User: The target is a lipoyl-binding domain-containing protein from Dellaglioa, possibly just one domain of it. The binder is an antibody Fv, numbered sequentially along each chain.

Target: MKFNEISQLLDKIATMPFSHVEIKDGDIEIVVDQGQKNEEIVASTTEQSNVDEAIFVVKSPLVGLIHFDQSGAVGTQIIKKQVIAQIESMKLYNDIQSPVTGTVLEQLVDDGELVEFDQELFKIRIDG

Starting Fv: VH: QVQLVQSGAEVKKPGASVKVSCKASGYDFNNSNIHWVRQAPGQGLEWIGKIIVITIETHFNQKFEDRATLTVDRSTSTVYMELSSLRSEDTAVYYCAKTHAQRLLYWGQGTTVTVSS VL: DIQMTQSPSSLSASVGDRVTITCRTSGNIYLNFAWYQQKPGKAPKLLIYNAYSLQDAVPSRFSGSGSGTDYTLTISSLQPEDFATYYCQHNYQLPWTFGGGTKVEIK

In silico complex, binder last:
């Protein structure tokens, strides 16, 4: 999903009367919290809304030892395809690239940890 | 329940070595990072180093790199920290700690090491 | 090495007071920042990680704020069990370093 498509989606969500929206598109998950929008439905269809943040969860594509790159540190600005970690399996290194442009919010495992397939590794706030 | 139990207090003379043990239980010991932190009497906390147990890879604060050694006994789920060429300023409580997601979340009870002539 | 300058070194406060402790870093640590509480004879206890996130079972009266090189721990209404020494710490790069501590004493 491209940035322009995400931005258009967030704009659409902002006009809707939902306080919490989750969208998953392949490996991309978007979670939006719009604050208090549970006041009368007719009134809320005309309100401006707040978008708190959109978060992508990066998962491991294989079993192996994780090695963090410095650009994967919490608070770091990253761009799409930027290497943020490597998974070492059988002495072969697999790059973990960010699928989005954004800011690293959390590292969910330790450096050098043995991680499993589909284990959550990072939370990234998507720049919009 | 994650638990780290350390060896008892030590009294040493300057120039000697001390080896402190940290026995882990309640989790997968081999997939863990163990850190060592010390605290001199009335002072703050000082990071000594860490060991990545699965690979036995170690990293040290440069201050200790020439004197500190971290080792593992997998059969007893125990990490050892050895500090050589002791000085009076090495008098401190030595803690082991296990990280969770890069956080020093689980701590041992501490081991008092006293270096006096 | 990234140095942590914590202030004040001590303070006296009463139950119910709002307490603020600050920590300044010698370089940007990008929110790789934590606060610990330590009581005499005990190991440190993690309170806040990633600058803002409250560790499980930590009361909501504790909060963290800041960014870049300036970070703050706030206790909104001090309780009797909060009289302790507080340490800031960064985990951005090795070596990890701690602030000098802030002792919070009963007035």
């Amino acid at each position: 999903m491209k940035f322009n498509e995400i931005s258009q989606l967030l704009d659409k969500i902002a006009t809707m009367p939902f306080s919490h929206v989750e969208i998953k598109d392949g490996d991309i998950e978007i979670v939006v919290d719009q604050g208090q929008k549970n006041e009368e439905i007719v009134a809320s269809t005309t309100e401006q809304s707040n978008v708190d943040e959109a978060i992508f969860v990066v998962k491991s594509p294989l079993v192996g030892l994780i090695h963090f790159d410095q650009s994967g540190a919490v608070g770091t600005q990253i761009i799409k395809k930027q290497v943020i970690a490597q998974i070492e399996s059988m002495k072969l290194y697999n790059d973990i690239q960010s699928p989005v442009t954004g800011t690293v919010l959390e590292q969910l495992v330790d450096d050098g940890e043995l991680v499993e397939f589909d284990q959550e590794l990072f939370k990234i706030r998507i720049d919009g | 329940q994650v638990q780290l139990v350390q060896s008892g207090a030590e009294v040493k003379k300057p120039g000697a070595s001390v080896k402190v043990s940290c026995k882990a239980s309640g989790y997968d010991f081999n997939n863990s990072n163990i850190h060592w932190v010390r605290q001199a009497p009335g002072q703050g906390l000082e990071w000594i180093g860490k060991i990545i147990v699965i690979t036995i890879e170690t990293h040290f604060n440069q201050k200790f790199e020439d004197r500190a050694t971290l080792t593992v006994d997998r059969s007893t789920s125990t990490v050892y920290m050895e500090l050589s060429s002791l000085r009076s300023e090495d008098t401190a409580v030595y803690y082991c700690a296990k990280t969770h997601a890069q956080r020093l979340l689980y701590w041992g009870q501490g081991t008092t090491v006293t270096v006096s002539s | 090495d990234i140095q942590m300058t914590q202030s004040p070194s001590s303070l006296s406060a009463s139950v119910g007071d709002r307490v603020t402790i600050t920590c300044r870093t010698s370089g940007n640590i990008y929110l790789n920042f934590a606060w610990y509480q330590q009581k005499p004879g005990k190991a440190p206890k993690l309170l806040i990680y990633n600058a803002y996130s409250l560790q499980d079972a930590v009361p909501s009266r504790f909060s963290g704020s800041g960014s870049g090189t300036d970070y703050t721990l706030t206790i909104s209404s001090l309780q009797p069990e909060d009289f302790a020494t507080y340490y800031c710490q960064h985990n951005y790069q090795l070596p990890w370093t701690f602030g000098g501590g802030t002792k919070v004493e009963i007035k």

Where is the site?

Reply: It spans strands and loops, covering target L65, F68, Q70, A73 to T76, and L105 to L114, with a mix of hydrophobic and acidic side chains. All structures and binding effects here come from a prediction model, not from laboratory measurement.

User: What does light Y30L do in the first trial?

Reply: Predicted affinity is higher, and this becomes the baseline. The CDR-L1 tyrosine rests against target G75, with a hydrogen bond between their backbones. The smaller leucine keeps the packing without that bond, so the contacts do not explain the gain.

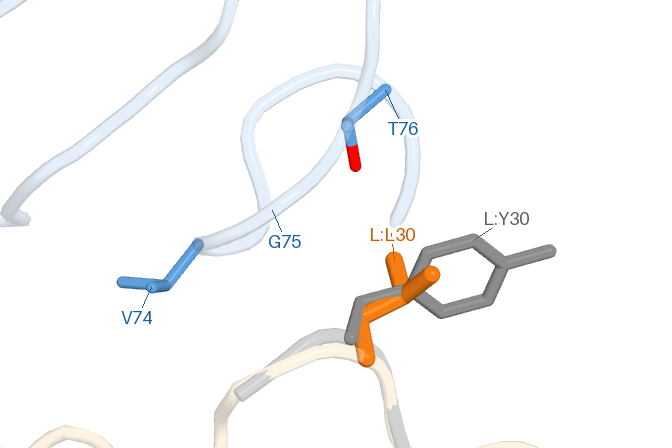
Light Y30L beside target V74, G75 and T76, with the old side chain gray, the new one orange and target residues blue. Only one of the repeated predictions is pictured each time, with dashes for its possible hydrogen bonds; some don't hold up in repeat predictions, and the text doesn't count them.

User: What about heavy A101M with light L31Q/N32L?

Reply: The calculation strongly disfavors them. In the baseline, heavy A101 in CDR-H3 touches target L108 and hydrogen-bonds through its backbone to target D110. Light L31 meets target G75, and light N32 bonds to the backbone of target V74. The variant cannot be placed reliably, so its contacts are unknown and no single mutation takes the blame.

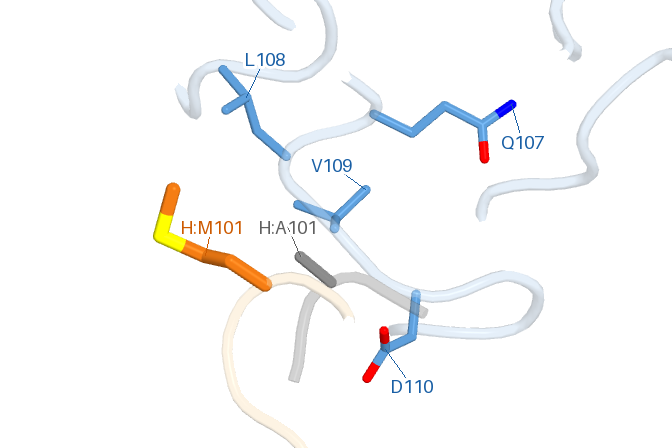
Heavy A101M near target Q107, L108, V109 and D110.

User: And heavy N31G with light N32L/Y92M?

Reply: Computed binding drops sharply, so the baseline stays. Heavy N31 in CDR-H1 and light N32 hydrogen-bond to the target backbone at L114 and V74 respectively, while light Y92 in CDR-L3 lies against target A73. Neither glycine nor leucine offers a side-chain hydrogen bond, but the variant has no trustworthy pose and the effects cannot be separated.

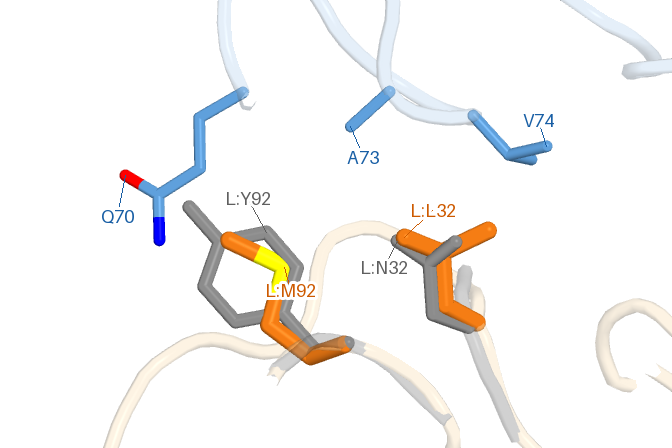
Light N32L/Y92M near target Q70, A73 and V74, with the variant overlaid on the earlier design's pose.

User: How does heavy I56L fare?

Reply: Predicted affinity is essentially unchanged, and the mutation is not kept. Neither isomer makes a lasting target contact from this CDR-H2 position, which fits a neutral result.

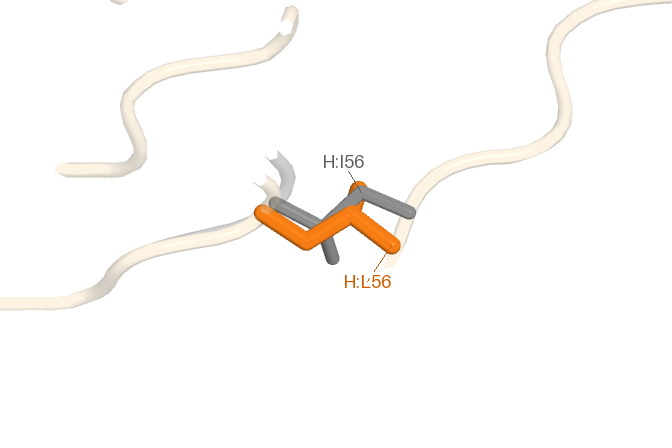
Heavy I56L, with no target residue close enough to draw.

User: What happens with light L30R/L31F/N32V?

Reply: This is a much poorer predicted binder and is set aside. Light R30 still contacts target G75, and light F31 reaches target V74 as well as G75. Light V32 leans on V74 but lacks asparagine's hydrogen bond to its backbone. The bulkier loop may fit this stretch poorly, though no mutation is isolated.

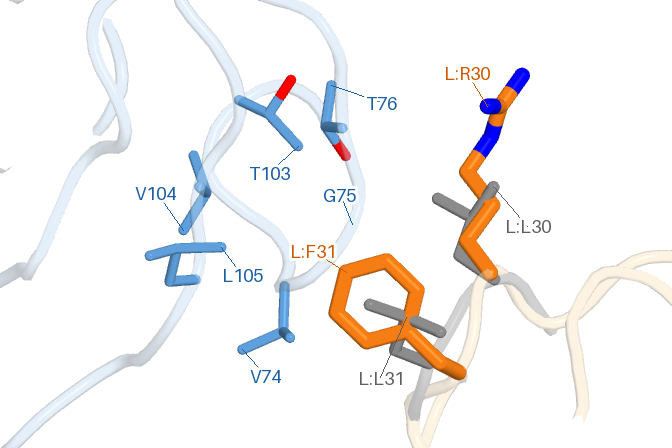
Light L30R/L31F near target V74 to T76 and T103 to L105.

User: What does heavy I54D do?

Reply: It is predicted to destabilize the complex greatly and is dropped. Heavy I54 in CDR-H2 nestles against target L65 and L114, whereas the aspartate variant has no dependable placement. The likely cause is that a charge, costly to strip of water, replaces a good partner for these leucines.

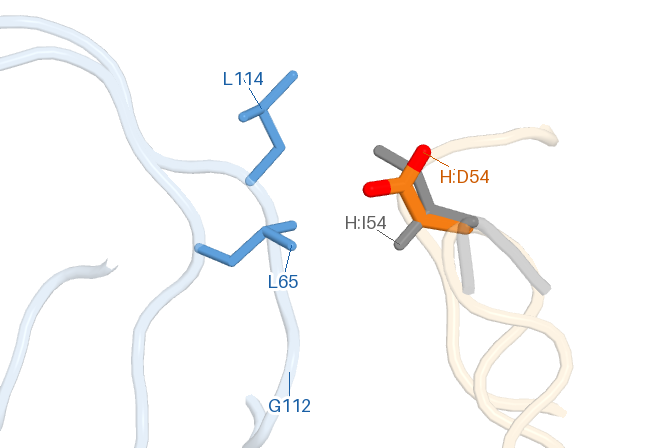
Heavy I54D beside target L65, G112 and L114.

User: And heavy N31M?

Reply: Predicted affinity is far lower, so asparagine stays. Both side chains touch target L114, but only asparagine hydrogen-bonds to its backbone. This suggests that nonpolar contact cannot substitute for the amide here.

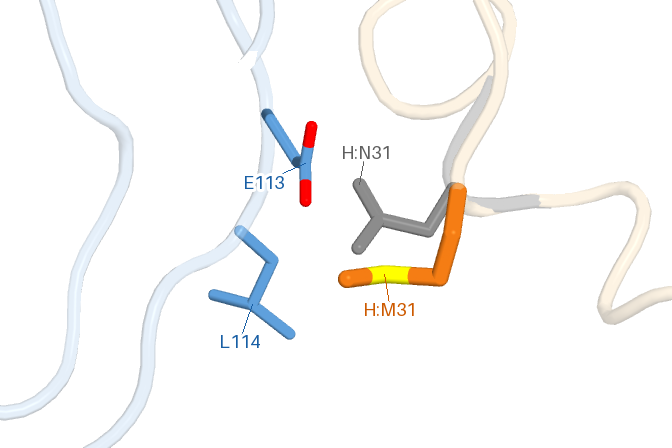
Heavy N31M near target E113 and L114, with the old binder overlaid on the new pose.

User: What if heavy I56L comes with light L30Y?

Reply: Computed binding goes down, and the baseline holds. Heavy L56 stays clear of the target, while light Y30 keeps the packing and restores the backbone bond with target G75. Since heavy I56L alone is neutral, the tyrosine is probably responsible, in agreement with the first trial.

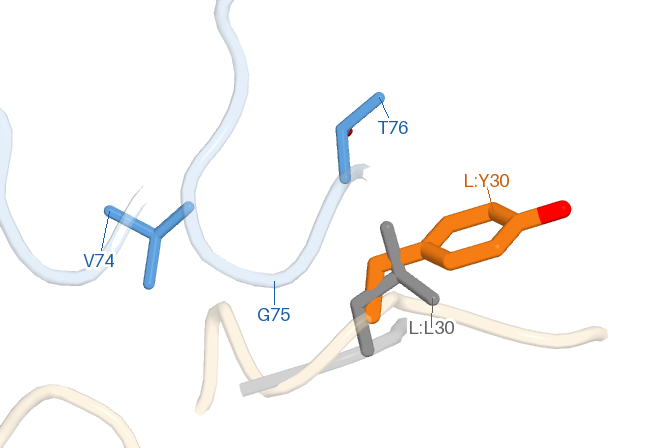
Light L30Y next to target V74, G75 and T76.

User: How about heavy I34V with light S53N/Q93Y?

Reply: The calculation favors this set, and all three enter the baseline. Heavy position 34 has no persistent target contact before or after. Light N53 in CDR-L2 gains a faint contact with target E106, and light Y93 in CDR-L3 only grazes target Q70, to which glutamine hydrogen-bonds. These contacts neither explain the gain nor single out a mutation.

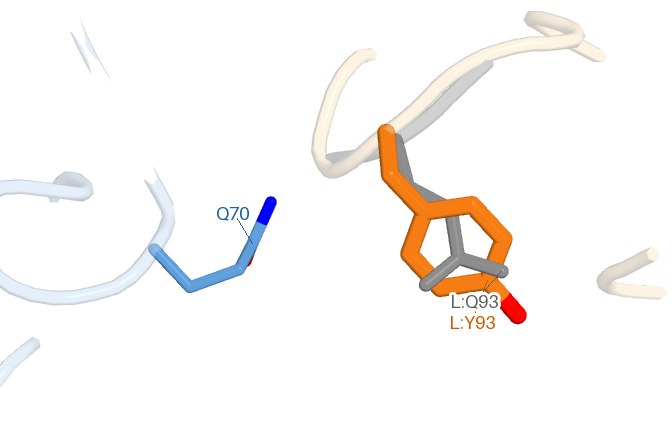
Light Q93Y beside target Q70.

User: What comes of heavy I56L with light N32G?

Reply: The pair is predicted to stabilize the complex and is carried forward. Heavy L56 still has no stable contact. Light G32 gives up the hydrogen bond to target V74 and only brushes it, but neighboring light L31 now packs against V74 and bonds to it backbone to backbone. Heavy Q102 in CDR-H3 gains a bond to the backbone of target D111 and loses contact with target F68.

Given the earlier neutrality of heavy I56L, glycine is the likelier contributor, perhaps by letting the loop settle closer. The lost light N32 bond alone therefore seems unlikely to explain the trials with leucine or valine there.

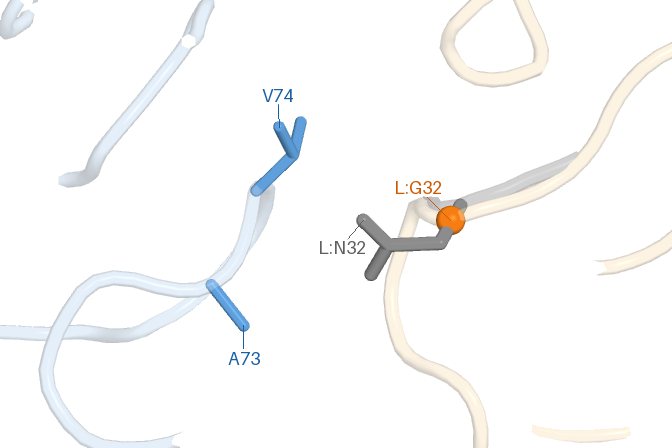
Light N32G near target A73 and V74.

User: What does heavy A101K do?

Reply: Computed binding stays about level, and alanine is retained. Lysine preserves the contact with target L108 and the backbone bond to target D110. Heavy R103 gains a salt bridge to target E106 and heavy Q102 regains target F68, without net benefit. Evidently a long side chain can fit, so length alone is a weak reason to blame the earlier heavy A101M.

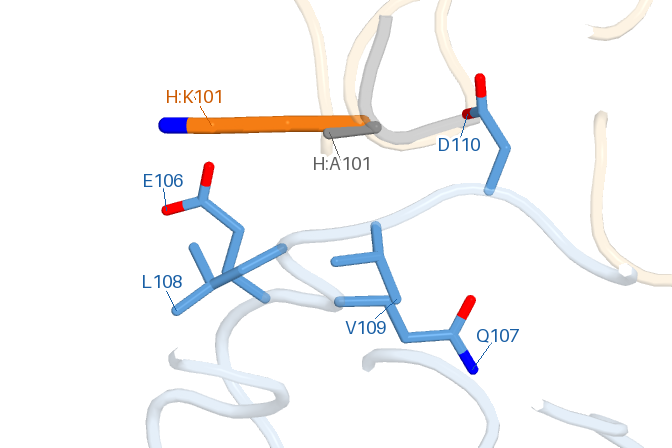
Heavy A101K alongside target E106 to D110.

User: And heavy I54F/A101Y with light L31S?

Reply: The result is a poorer predicted binder, which is not kept. Heavy F54 holds target L65 but loses L114, and heavy Y101 holds target L108 but loses the bond to D110. Light S31 touches target V74 without the backbone bond or the G75 contact.

Elsewhere, heavy K50 loses its salt bridge to target D111, and heavy Q102 loses its packing with target D110 and its bond to D111. New contacts from heavy N31 and N33 to target E113, and heavy R103 to target E106, apparently do not compensate. Each mutation's share is unknown.

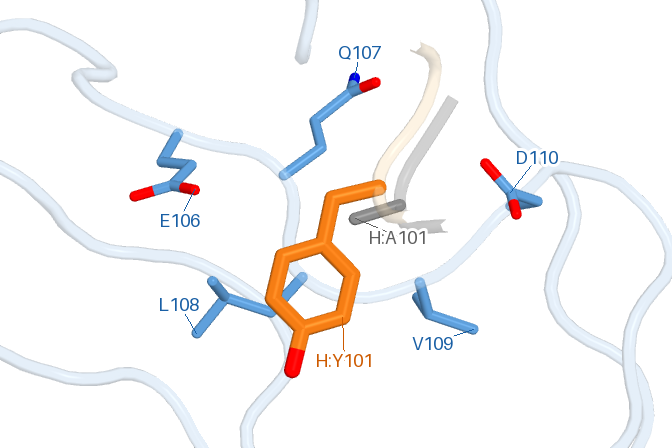
Heavy A101Y alongside target E106 to D110.

User: How does heavy N31M behave on the current baseline?

Reply: Predicted affinity is lower, and asparagine again stays. Methionine touches target L114 but cannot reproduce the hydrogen bond to its backbone. Seeing this in two backgrounds supports the inference that the bond matters.

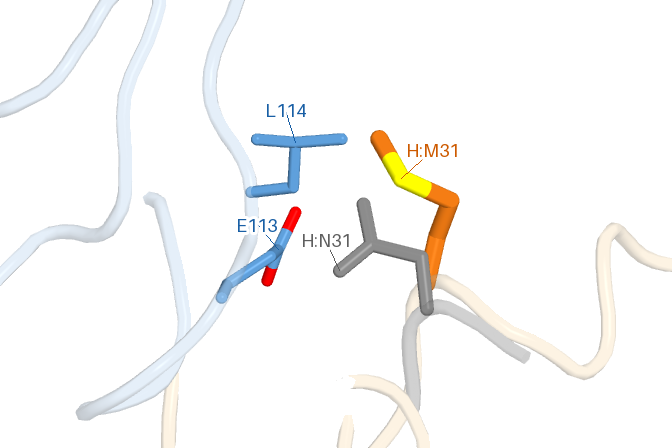
Heavy N31M beside target E113 and L114.

User: What about heavy T99N?

Reply: It is disfavored by the calculation, so threonine remains. The CDR-H3 threonine hydrogen-bonds to target D110, whereas asparagine bonds to target E113. Heavy Q102 gains packing against target Q107 but loses its D110 packing and D111 backbone bond, and the heavy K50 salt bridge disappears. The short hydroxyl side chain may help align the binder with this acidic loop.

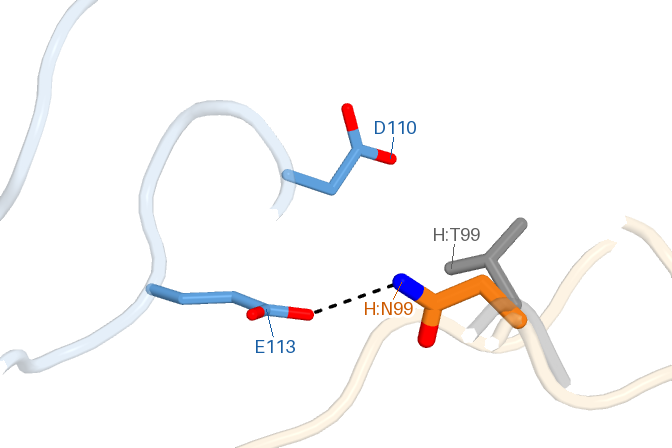
Heavy T99N with target D110 and E113.

User: What happens with heavy I52T/Q102N and light L31Y?

Reply: Computed binding falls, leaving the baseline in place. Heavy T52 in CDR-H2 still meets target G112, and light Y31 keeps leucine's contacts with target V74 and G75. Heavy N102 retains glutamine's contacts and adds a bond to the backbone of target V109, while light Y92 gains one to target Q70. The salt bridge from heavy K50 to target D111 is lost, which may outweigh the added bonds, but no one mutation can be held responsible.

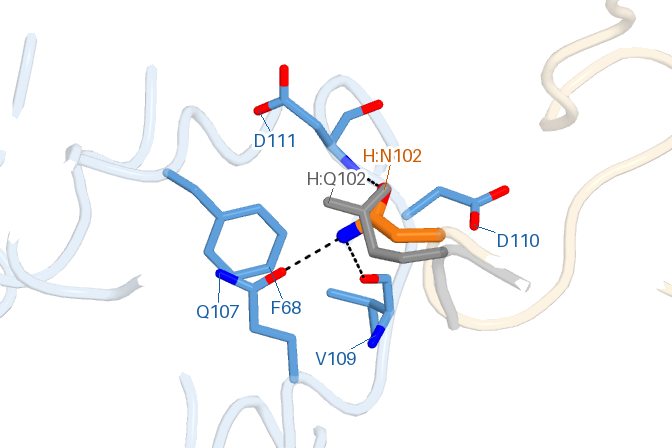
Heavy Q102N among target F68, Q107, V109, D110 and D111.

User: And heavy K50V/I54P with light N50P?

Reply: They are predicted to destabilize the complex severely and are discarded. They replace the lysine paired with target D111, the isoleucine against target L65 and L114, and the CDR-L2 asparagine against target V74. No reliable pose emerges. Lost charge pairing, lost packing and proline's backbone constraints could all contribute.

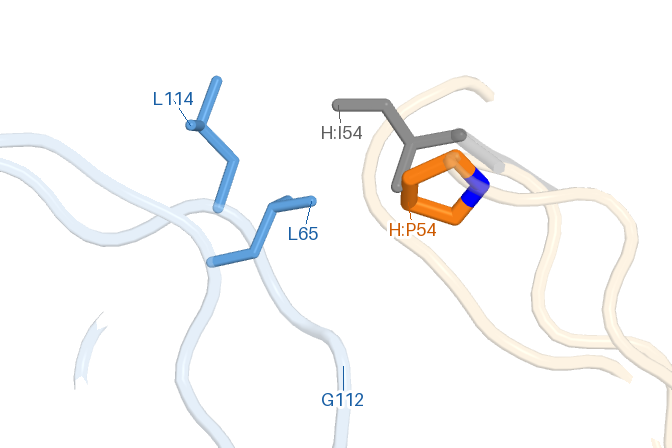
Heavy I54P near target L65, G112 and L114, with the variant superimposed on the earlier design's pose.

User: What does light N53R do?

Reply: Predicted affinity hardly moves, so the baseline stands. Asparagine only skims target E106, while arginine lies against it and forms a salt bridge. The cost of desolvating the charges and ordering a flexible side chain may cancel the attraction.

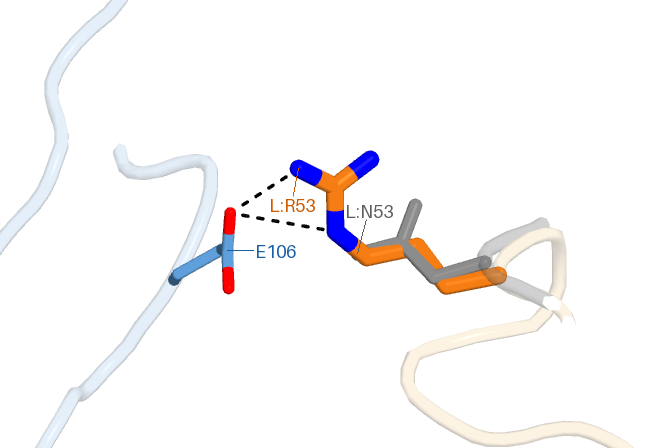
Light N53R beside target E106.

User: Which design is best overall?

Reply: It carries heavy I34V/I56L and light Y30L/N32G/S53N/Q93Y. It is a far better predicted binder than the start, with a confidently modelled interface.

Its sequence: VH: QVQLVQSGAEVKKPGASVKVSCKASGYDFNNSNVHWVRQAPGQGLEWIGKIIVITLETHFNQKFEDRATLTVDRSTSTVYMELSSLRSEDTAVYYCAKTHAQRLLYWGQGTTVTVSS VL: DIQMTQSPSSLSASVGDRVTITCRTSGNILLGFAWYQQKPGKAPKLLIYNAYNLQDAVPSRFSGSGSGTDYTLTISSLQPEDFATYYCQHNYYLPWTFGGGTKVEIK

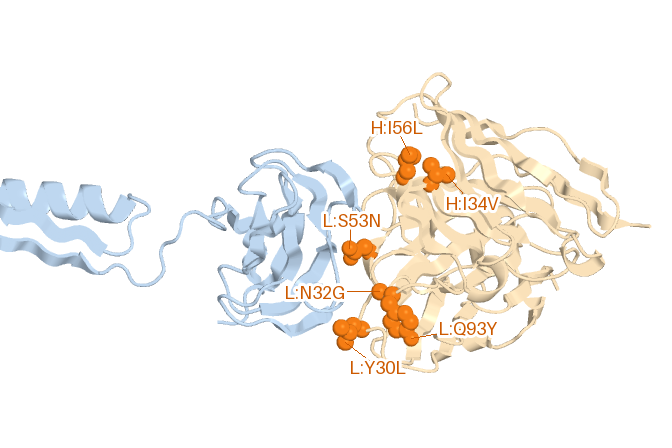
The whole final complex, with the target pale blue, the binder pale orange and side chains that differ from the start as orange spheres.

User: What does this target want from a binder?

Reply: The predictions favor well-placed polar partners for target D110 and D111: a hydroxyl at heavy T99, a positive charge at heavy K50, amides at heavy N33 and Q102, and backbone bonds from heavy A101 and Q102. Nearby, they favor hydrophobic heavy I54 against target L65 and L114, with heavy I52 over target G112 and the heavy N31 amide bonded to the backbone of target L114.

Around target V74 to T76, the favored arrangement is leucine at light 30 and 31 with glycine at light 32. Light N50 also rests on target V74, and aromatic light Y92 covers target Q70 and A73.

The predictions argue against aspartate at heavy 54, methionine at heavy 31, asparagine at heavy 99 and tyrosine at light 30. Leucine or valine at light 32 and prolines at contact positions are suspect too, though only from combined mutations. Extra salt bridges to target E106 bring no clear computed gain, so preserving the existing polar network and close fit looks more useful than adding contacts.